The target was a THUMP domain-containing protein from Pyrodictiaceae.

Target sequence: MQRLCKQLFNLIVVFEPRWGARSRVERFLSSLTRYSIFGSSQHVLFLRLYEDPFKFVEKNCEKFVNEPFLLRIIPVDIVCQPKTSMFAREACRILSEKVLEGDKIAIRVEGSIVDVDVKKKLHKLDVVNAIVASCEKKYSVDLTNPTIIVLVKSVSVYGGSQKYVAISVVRPNQIYSRNSSRLTCLSP

Starting antibody Fv, numbered sequentially along each chain: VH: EVQLVQSGAEVKKPGESLRISCKGSGYTFTDDDIEWVRQMPGKGLEWMGDIIPVVSFITYSPSFQGHVTISADKSISTAYLQWSSLKASDTAMYYCARQGDDIPNVADYWGQGTLVTVSS VL: DIVMTQTPLSLPVTPGEPASISCKSSQSSLYSNYNRRRLTWYLQKPGQSPQLLIYWGSNRFSGVPDRFSGSGSGTDFTLKISRVEAEDVGVYYCQNTLNIVRTFGQGTKLEIK

Predicted starting complex, target first:
Amino acid sequence: MQRLCKQLFNLIVVFEPRWGARSRVERFLSSLTRYSIFGSSQHVLFLRLYEDPFKFVEKNCEKFVNEPFLLRIIPVDIVCQPKTSMFAREACRILSEKVLEGDKIAIRVEGSIVDVDVKKKLHKLDVVNAIVASCEKKYSVDLTNPTIIVLVKSVSVYGGSQKYVAISVVRPNQIYSRNSSRLTCLSP
Amino acid sequence: EVQLVQSGAEVKKPGESLRISCKGSGYTFTDDDIEWVRQMPGKGLEWMGDIIPVVSFITYSPSFQGHVTISADKSISTAYLQWSSLKASDTAMYYCARQGDDIPNVADYWGQGTLVTVSS
Amino acid sequence: DIVMTQTPLSLPVTPGEPASISCKSSQSSLYSNYNRRRLTWYLQKPGQSPQLLIYWGSNRFSGVPDRFSGSGSGTDFTLKISRVEAEDVGVYYCQNTLNIVRTFGQGTKLEIK
Repeated sequence: MQRLCKQLFNLIVVFEPRWGARSRVERFLSSLTRYSIFGSSQHVLFLRLYEDPFKFVEKNCEKFVNEPFLLRIIPVDIVCQPKTSMFAREACRILSEKVLEGDKIAIRVEGSIVDVDVKKKLHKLDVVNAIVASCEKKYSVDLTNPTIIVLVKSVSVYGGSQKYVAISVVRPNQIYSRNSSRLTCLSP
Repeated sequence: EVQLVQSGAEVKKPGESLRISCKGSGYTFTDDDIEWVRQMPGKGLEWMGDIIPVVSFITYSPSFQGHVTISADKSISTAYLQWSSLKASDTAMYYCARQGDDIPNVADYWGQGTLVTVSS
Repeated sequence: DIVMTQTPLSLPVTPGEPASISCKSSQSSLYSNYNRRRLTWYLQKPGQSPQLLIYWGSNRFSGVPDRFSGSGSGTDFTLKISRVEAEDVGVYYCQNTLNIVRTFGQGTKLEIK
């Protein structure tokens, strides 16, 4: 039986949907860090960084602004099969390891998840509720100005033939999005 | 019970090729990753790399990239470590280990080791 | 690459006495207790394969006696043996088990004097 959660990749990189953008972004990233490419999708790379991906984003945020074809960089804690009971449990475990006194939590779900057992597309609220139910400790919530975010992202690798759920527990300075009104790398 | 059984000791000459094996049993081989560790005579442990058998994805330590080949044959639950041209400096004990169930990246079971001696 | 530095490299101990081994990583995170996942401890007894003792900083593996304990955070981690027994002889290794490249410390040889 295949293990349901593994560290298959630890970074998601989203780039401009145009010809040549992938090669340019790969050259840019290769100037900053060492990595292997686990896989890709249409406008996304799934990487295995040899260094800590959360620290990589923190220290390079201002450089990311200078690469216009780079749209988003998301460090990843764990990658799971789309089995809700499993990835909800992992999300809560990782959150419990990273939360500090005074943290305010938001859970965010991106993409469509089809659960392998139920074989139905889940509503985003169902995913949020499953994670909340898996966490025995209550956390303070702030959906607008969270200090820590549980990001649950449905991803497809190899042109959609392999579907996964990536779990990222990030602080605002550990995730990069170009021209976003939400999370961006912030200098204090 | 989980076991990793490695192939027997090897005595080789410089320039010869070699493939050593690590057969897993007592668990579903594709569930857990297999890593290789070198221990030179009188020295400490060195992580060489690992393989994710379910997707056949390999990561090498920078020190070993281009010097060895890691592979697996899922049909017989076996991982391999291979040299195309051995050097005297490859003389060492080589261990395989699996990453534990529910404790990713942590080696919970180890093979008995394969001693490789490369001398003229 | 993350370097794991062990001290001491050699540790002679009288049976029944405590022992302490330090491991320092060259990198840490500032934002969580997450760093504990980096630190795993193994024992290699003479003539044997390594065996898992402590994973993720402080969790004893199944069958490991409670005289072994792990602690630490940030960059600094410690393995303690409350009362050394003759069977504890061997080389102790820490390992980075958080990152993709999982480097070992140099090893600490524990001997009975």

All structures and binding effects here were predicted by a model, and experiments might show otherwise.

The first design combined heavy-chain P104Y with light-chain S29V. P104 had no stable target contact, and S29 grazed target K55. Predicted affinity was far lower, so the start remained the working design. No reliable binding pose emerged, leaving the cause unexplained.

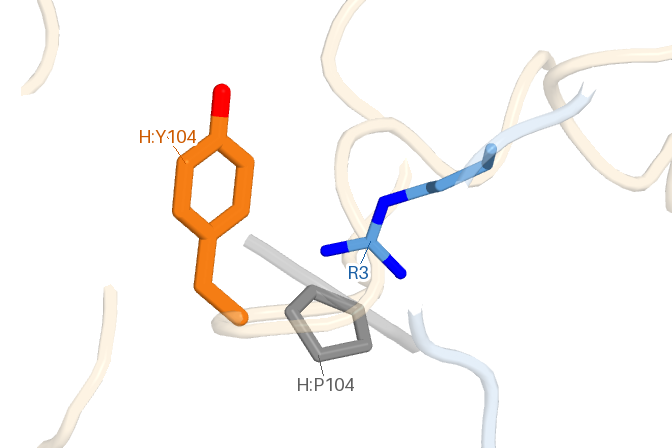
Heavy-chain P104Y is overlaid on the earlier pose near target R3, with the old side chain gray, the new one orange and target residues blue. The close-ups each come from a single predicted structure, whose polar contacts are dashed; a bond that most other predictions lack is treated as absent in the text.

Light-chain V101P replaced a CDR-L3 valine that rested against target Y50. The swap was predicted to be advantageous and entered the working design. Proline only brushed target R34, but heavy-chain D50 gained a salt bridge to target R48. Light-chain S32 gained a hydrogen bond to target D52, and the backbone bond to target K55 passed from light-chain S28 to L30. Proline's rigid backbone may have helped seat the neighboring loops.

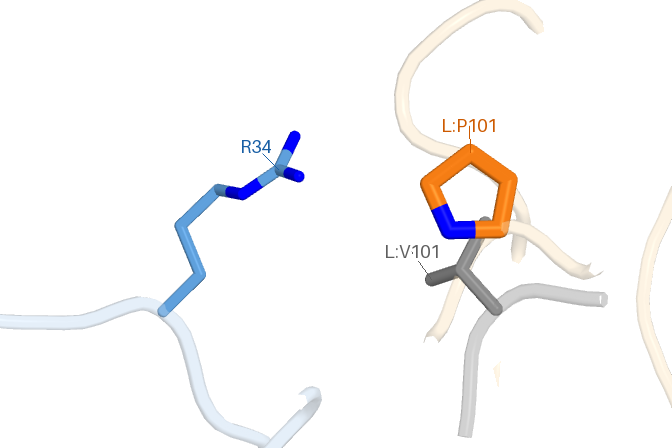
Light-chain V101P is shown near target R34, with the old binder overlaid on the new pose.

Heavy-chain F57Y added a hydroxyl to a CDR-H2 ring lying against target S36, I37, F38 and R48. Computed binding went down sharply, and the swap was dropped. The antibody could not be placed with confidence, so no contact explained the loss.

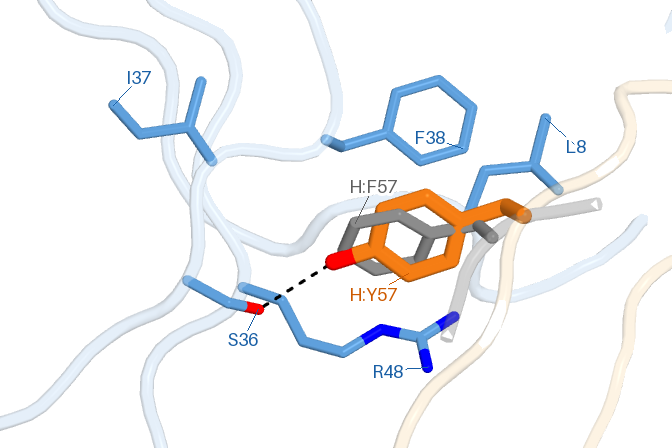
Heavy-chain F57Y is shown with target L8, S36, I37, F38 and R48.

Light-chain N33G/N35R altered CDR-L1, where N33 skimmed target E58 and Q174 and N35 had no lasting contact. Predicted affinity was higher, and both swaps were kept. G33 lightly touched target E97 and K98, R35 found no steady partner, and light-chain Y31 gained packing against target P53. Glycine may have let the loop settle closer, though the swaps were not tested separately.

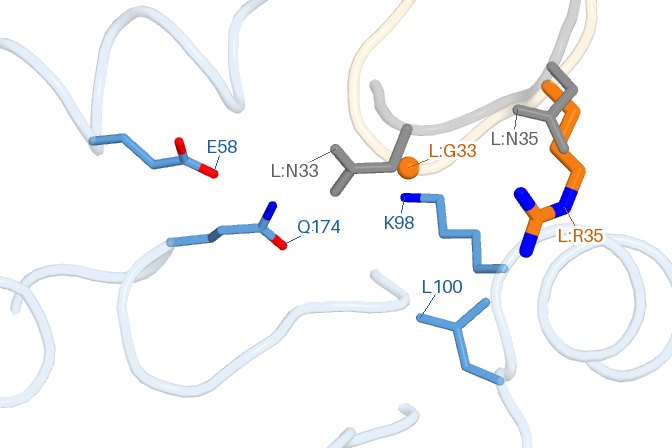
Light-chain N33G/N35R is shown with target E58, K98, L100 and Q174.

The next design paired heavy-chain T59D with light-chain N99V. T59 hydrogen-bonded to target R48 and packed against R48 and Y50, while N99 grazed target Y50 and E51. The predicted effect was strongly negative, and neither swap was kept. D59 formed a salt bridge to target R48 and hydrogen bonds to S36 and Y50, and V99 packed against target Y50 and E51. However, target R48 lost its contacts with heavy-chain D50 and light-chain I100. The new carboxylate may have competed with an existing network.

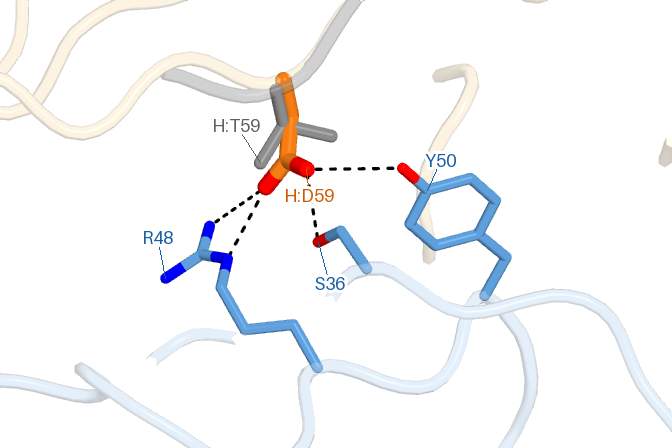
Heavy-chain T59D is shown with target S36, R48 and Y50.

Heavy-chain F57H/I103F changed the ring covering target S36, I37, F38 and R48, plus a CDR-H3 residue without stable contacts. Computed binding went down, and the working design stood. H57 hydrogen-bonded to target S36 but packed only against F38, while F103 found no partner. The smaller, more polar ring probably covered this strand less well.

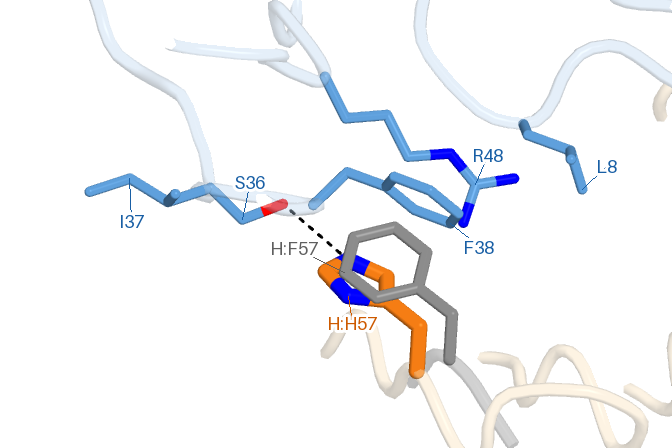
Heavy-chain F57H appears beside target L8, S36, I37, F38 and R48.

Light-chain G33K put a long, positive side chain where glycine had brushed target E97 and K98. It was predicted to be very damaging and was discarded. Lysine made no steady contact, light-chain L30 lost its bond to target K55, and light-chain Y31 lost its packing against target D52 and P53. Together with the earlier asparagine, this suggested that the loop fitted best with glycine's small size or backbone freedom.

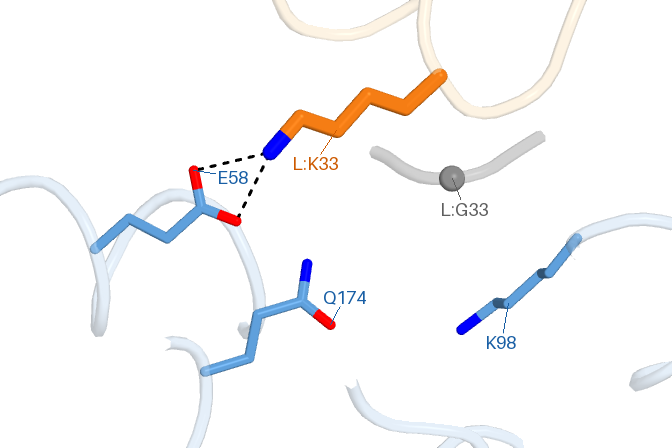
Light-chain G33K is shown with target E58, K98 and Q174.

Heavy-chain V54I/T59D changed a valine touching target M1 and the threonine contacting target R48 and Y50. Predicted affinity was lower, so the pair was set aside. I54 only grazed target Q2, while D59 bonded to target S36 and R48. Again R48 lost heavy-chain D50 and light-chain I100, which supported the idea of competition, although T59D was never tried alone.

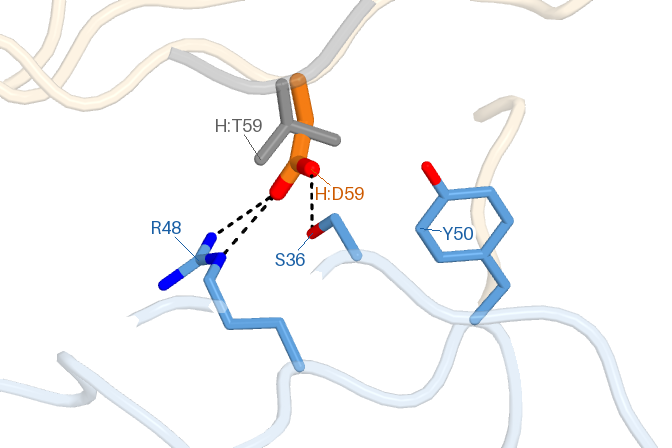
Heavy-chain T59D appears beside target S36, R48 and Y50.

Light-chain P101V restored the original valine where proline lightly touched target R34. Computed binding went down steeply, and proline stayed. Valine held no stable contact, and target R48 lost both its salt bridge to heavy-chain D50 and its packing with heavy-chain T59. Proline therefore seemed to work indirectly, by supporting the heavy-chain contacts.

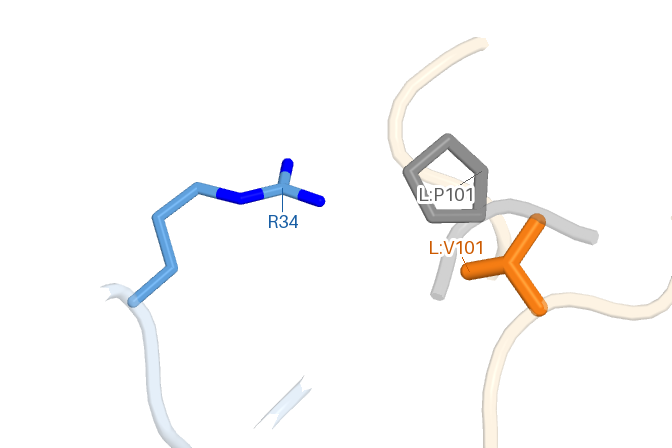
Light-chain P101V is shown with target R34.

Light-chain Y34W/P101T replaced that proline near target R34, along with a tyrosine that hydrogen-bonded to target D77 and lay against E97 and K98. Predicted affinity was much lower, and both swaps were rejected. W34 packed against target I94, E97 and K98 but lacked the D77 bond, and T101 met target Y50. The same heavy-chain contacts disappeared as with valine, so losing proline plausibly contributed.

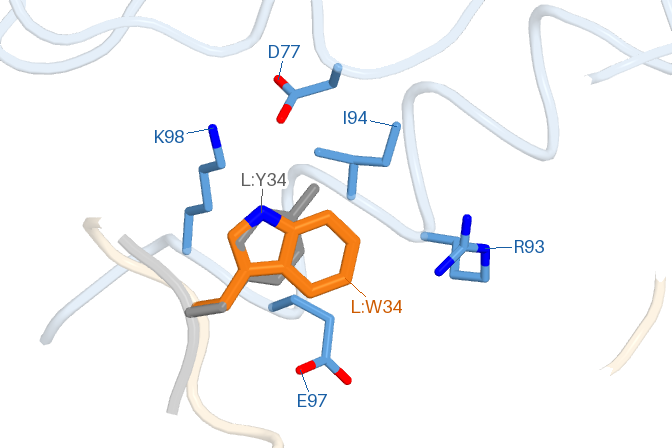
Light-chain Y34W is shown with target D77, R93, I94, E97 and K98.

Heavy-chain D101Y and light-chain R35N changed two residues without steady target contacts. The pair was predicted to be tolerated, with binding about the same, and was not adopted. Y101 packed against target R3, and N35 hydrogen-bonded to the backbone of target E97. Light-chain R36 met target E97 but also neared R93, where repulsion may have offset the gains.

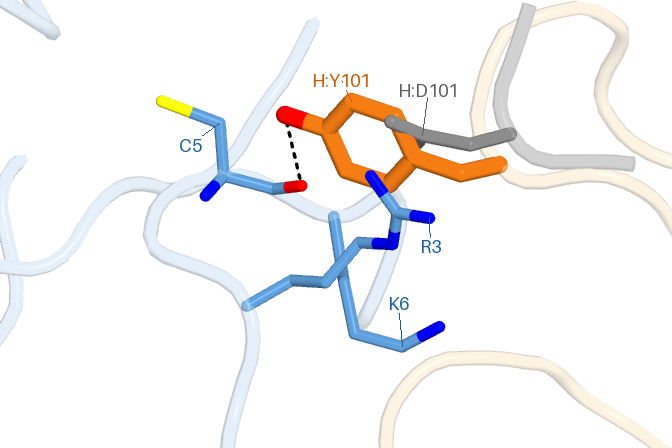
Heavy-chain D101Y is shown with target R3, C5 and K6.

Heavy-chain F57V came with light-chain I100W. F57 covered target S36 through F38 and R48, while I100 packed against target R48 and Y50 and shared a backbone hydrogen bond with Y50. The predicted effect was strongly negative, and the design was dropped. V57 retained only target F38 and R48, W100 met target Q7, N10 and R48, and the pose shifted. Shrinking one side chain while enlarging the other probably upset the fit around R48.

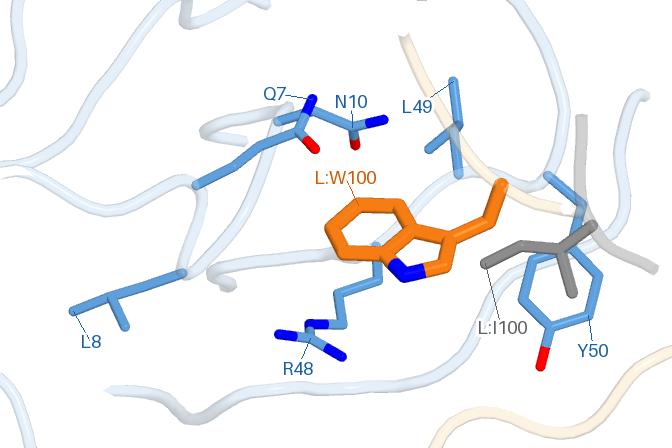
Light-chain I100W is shown with target Q7, L8, N10, R48, L49 and Y50.

Light-chain S32N/Y34M followed. S32 had a backbone hydrogen bond to target D52 and touched F54 and K55, while Y34 contacted target D77, E97 and K98. Computed binding was essentially unchanged, and the working design was retained. N32 kept the backbone bond and added a hydrogen bond to target Q174, and M34 still lay against target E97 and K98. Light-chain Y31 took over the bond to target D77, perhaps compensating for the lost hydroxyl.

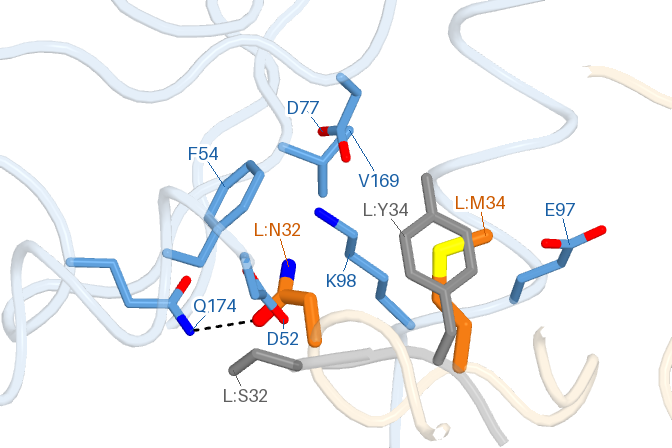
Light-chain S32N/Y34M is shown with target D52, F54, D77, E97, K98, V169 and Q174.

Heavy-chain F57Y was then tried on the current working design, where F57 still covered target S36, I37, F38 and R48. Predicted affinity was lower, and phenylalanine stayed. Tyrosine hydrogen-bonded to S36 and kept the other packing. The new bond may not have repaid the cost of taking a hydroxyl out of water.

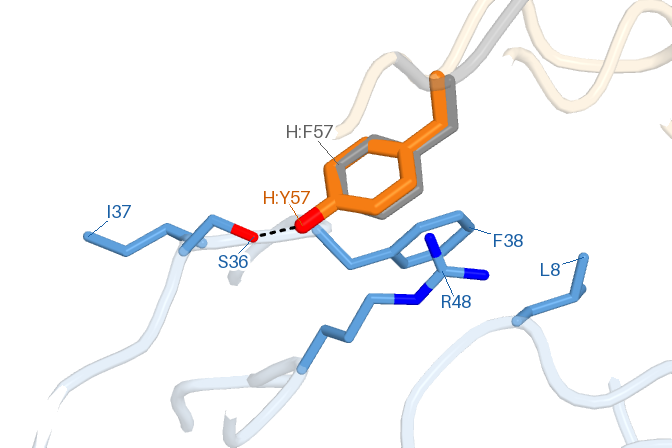
Heavy-chain F57Y appears beside target L8, S36, I37, F38 and R48.

Heavy-chain D32Y/P104F placed aromatic rings at CDR-H1 and CDR-H3 positions that lacked stable contacts. Computed binding went up, and both swaps joined the working design. Y32 only brushed target K6, whereas F104 packed against target Q7 and I78. That added nonpolar contact was a plausible reason, but neither swap was isolated. Tyrosine at position 104 had fared badly with a different partner swap and background, so an aromatic ring there was no guarantee.

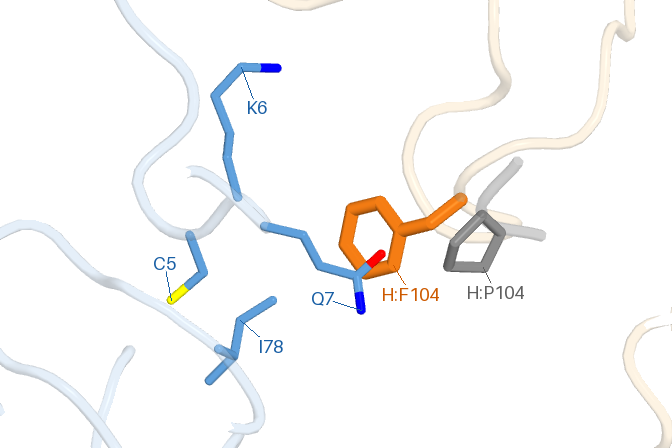
Heavy-chain P104F is shown with target C5, K6, Q7 and I78.

Heavy-chain Y32W and light-chain S28R replaced residues that grazed target K6 and K55, respectively. The pair was predicted to be damaging and was not kept. W32 lightly touched target R3 and K6. R28 sat close to target K55, which lost its bond to the light-chain L30 backbone, so repulsion between positive charges was a likely contributor.

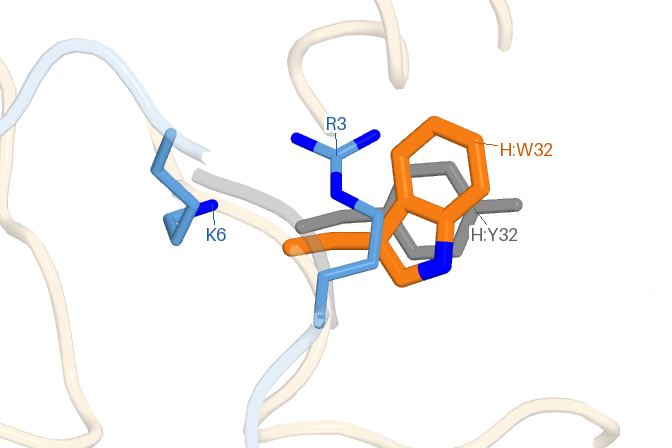
Heavy-chain Y32W is shown with target R3 and K6.

Heavy-chain I52F/T59S changed an isoleucine resting on target L8 and the threonine against target R48 and Y50. Predicted affinity was far lower, and both swaps were discarded. F52 reached target K6 as well as L8, while S59 kept the hydrogen bond to target R48 but lost the packing. The missing methyl group, the bulkier ring or both may have been responsible.

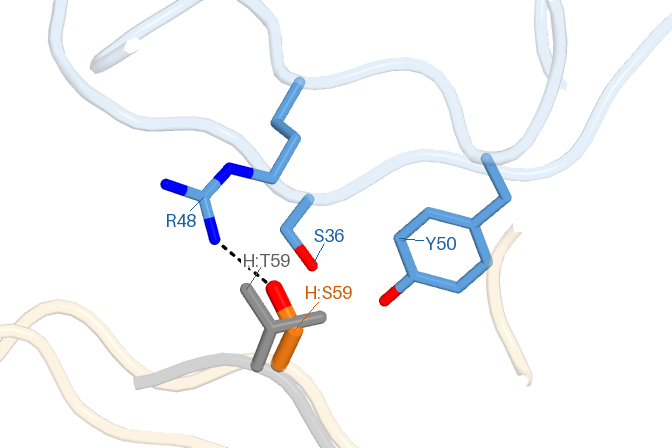
Heavy-chain T59S is shown with target S36, R48 and Y50.

The best design overall carried heavy-chain D32Y/P104F and light-chain N33G/N35R/V101P. Its predicted affinity was far higher than that of the start, and its interface was modelled with confidence.

Final sequence: VH: EVQLVQSGAEVKKPGESLRISCKGSGYTFTDYDIEWVRQMPGKGLEWMGDIIPVVSFITYSPSFQGHVTISADKSISTAYLQWSSLKASDTAMYYCARQGDDIFNVADYWGQGTLVTVSS VL: DIVMTQTPLSLPVTPGEPASISCKSSQSSLYSGYRRRRLTWYLQKPGQSPQLLIYWGSNRFSGVPDRFSGSGSGTDFTLKISRVEAEDVGVYYCQNTLNIPRTFGQGTKLEIK

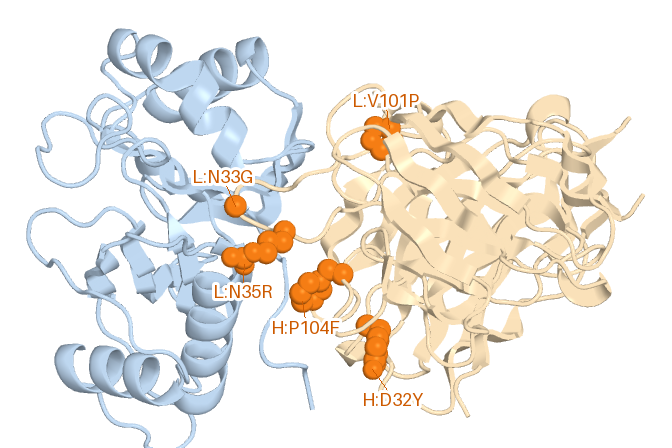
The whole final complex is shown with the target pale blue, the binder pale orange and side chains that differ from the start as orange spheres.

The predictions favored a binder built around target R48, Y50 and the S36 to F38 strand. That meant heavy-chain phenylalanine at 57, threonine at 59 and an acidic residue at 50, with light-chain isoleucine at 100 and proline at 101. Light-chain glycine at 33 appeared to help CDR-L1 lie along target D52 through K55, while light-chain positions 32 and 34 accepted asparagine and methionine together. Heavy-chain F104, introduced alongside Y32, extended the packing to target Q7 and I78. The predictions disfavored polar or smaller replacements for heavy-chain F57, lysine at light-chain 33 and loss of light-chain P101. Paired swaps also argued against a competing acid at heavy-chain 59, a bulky ring at light-chain 100 and a positive charge beside target K55.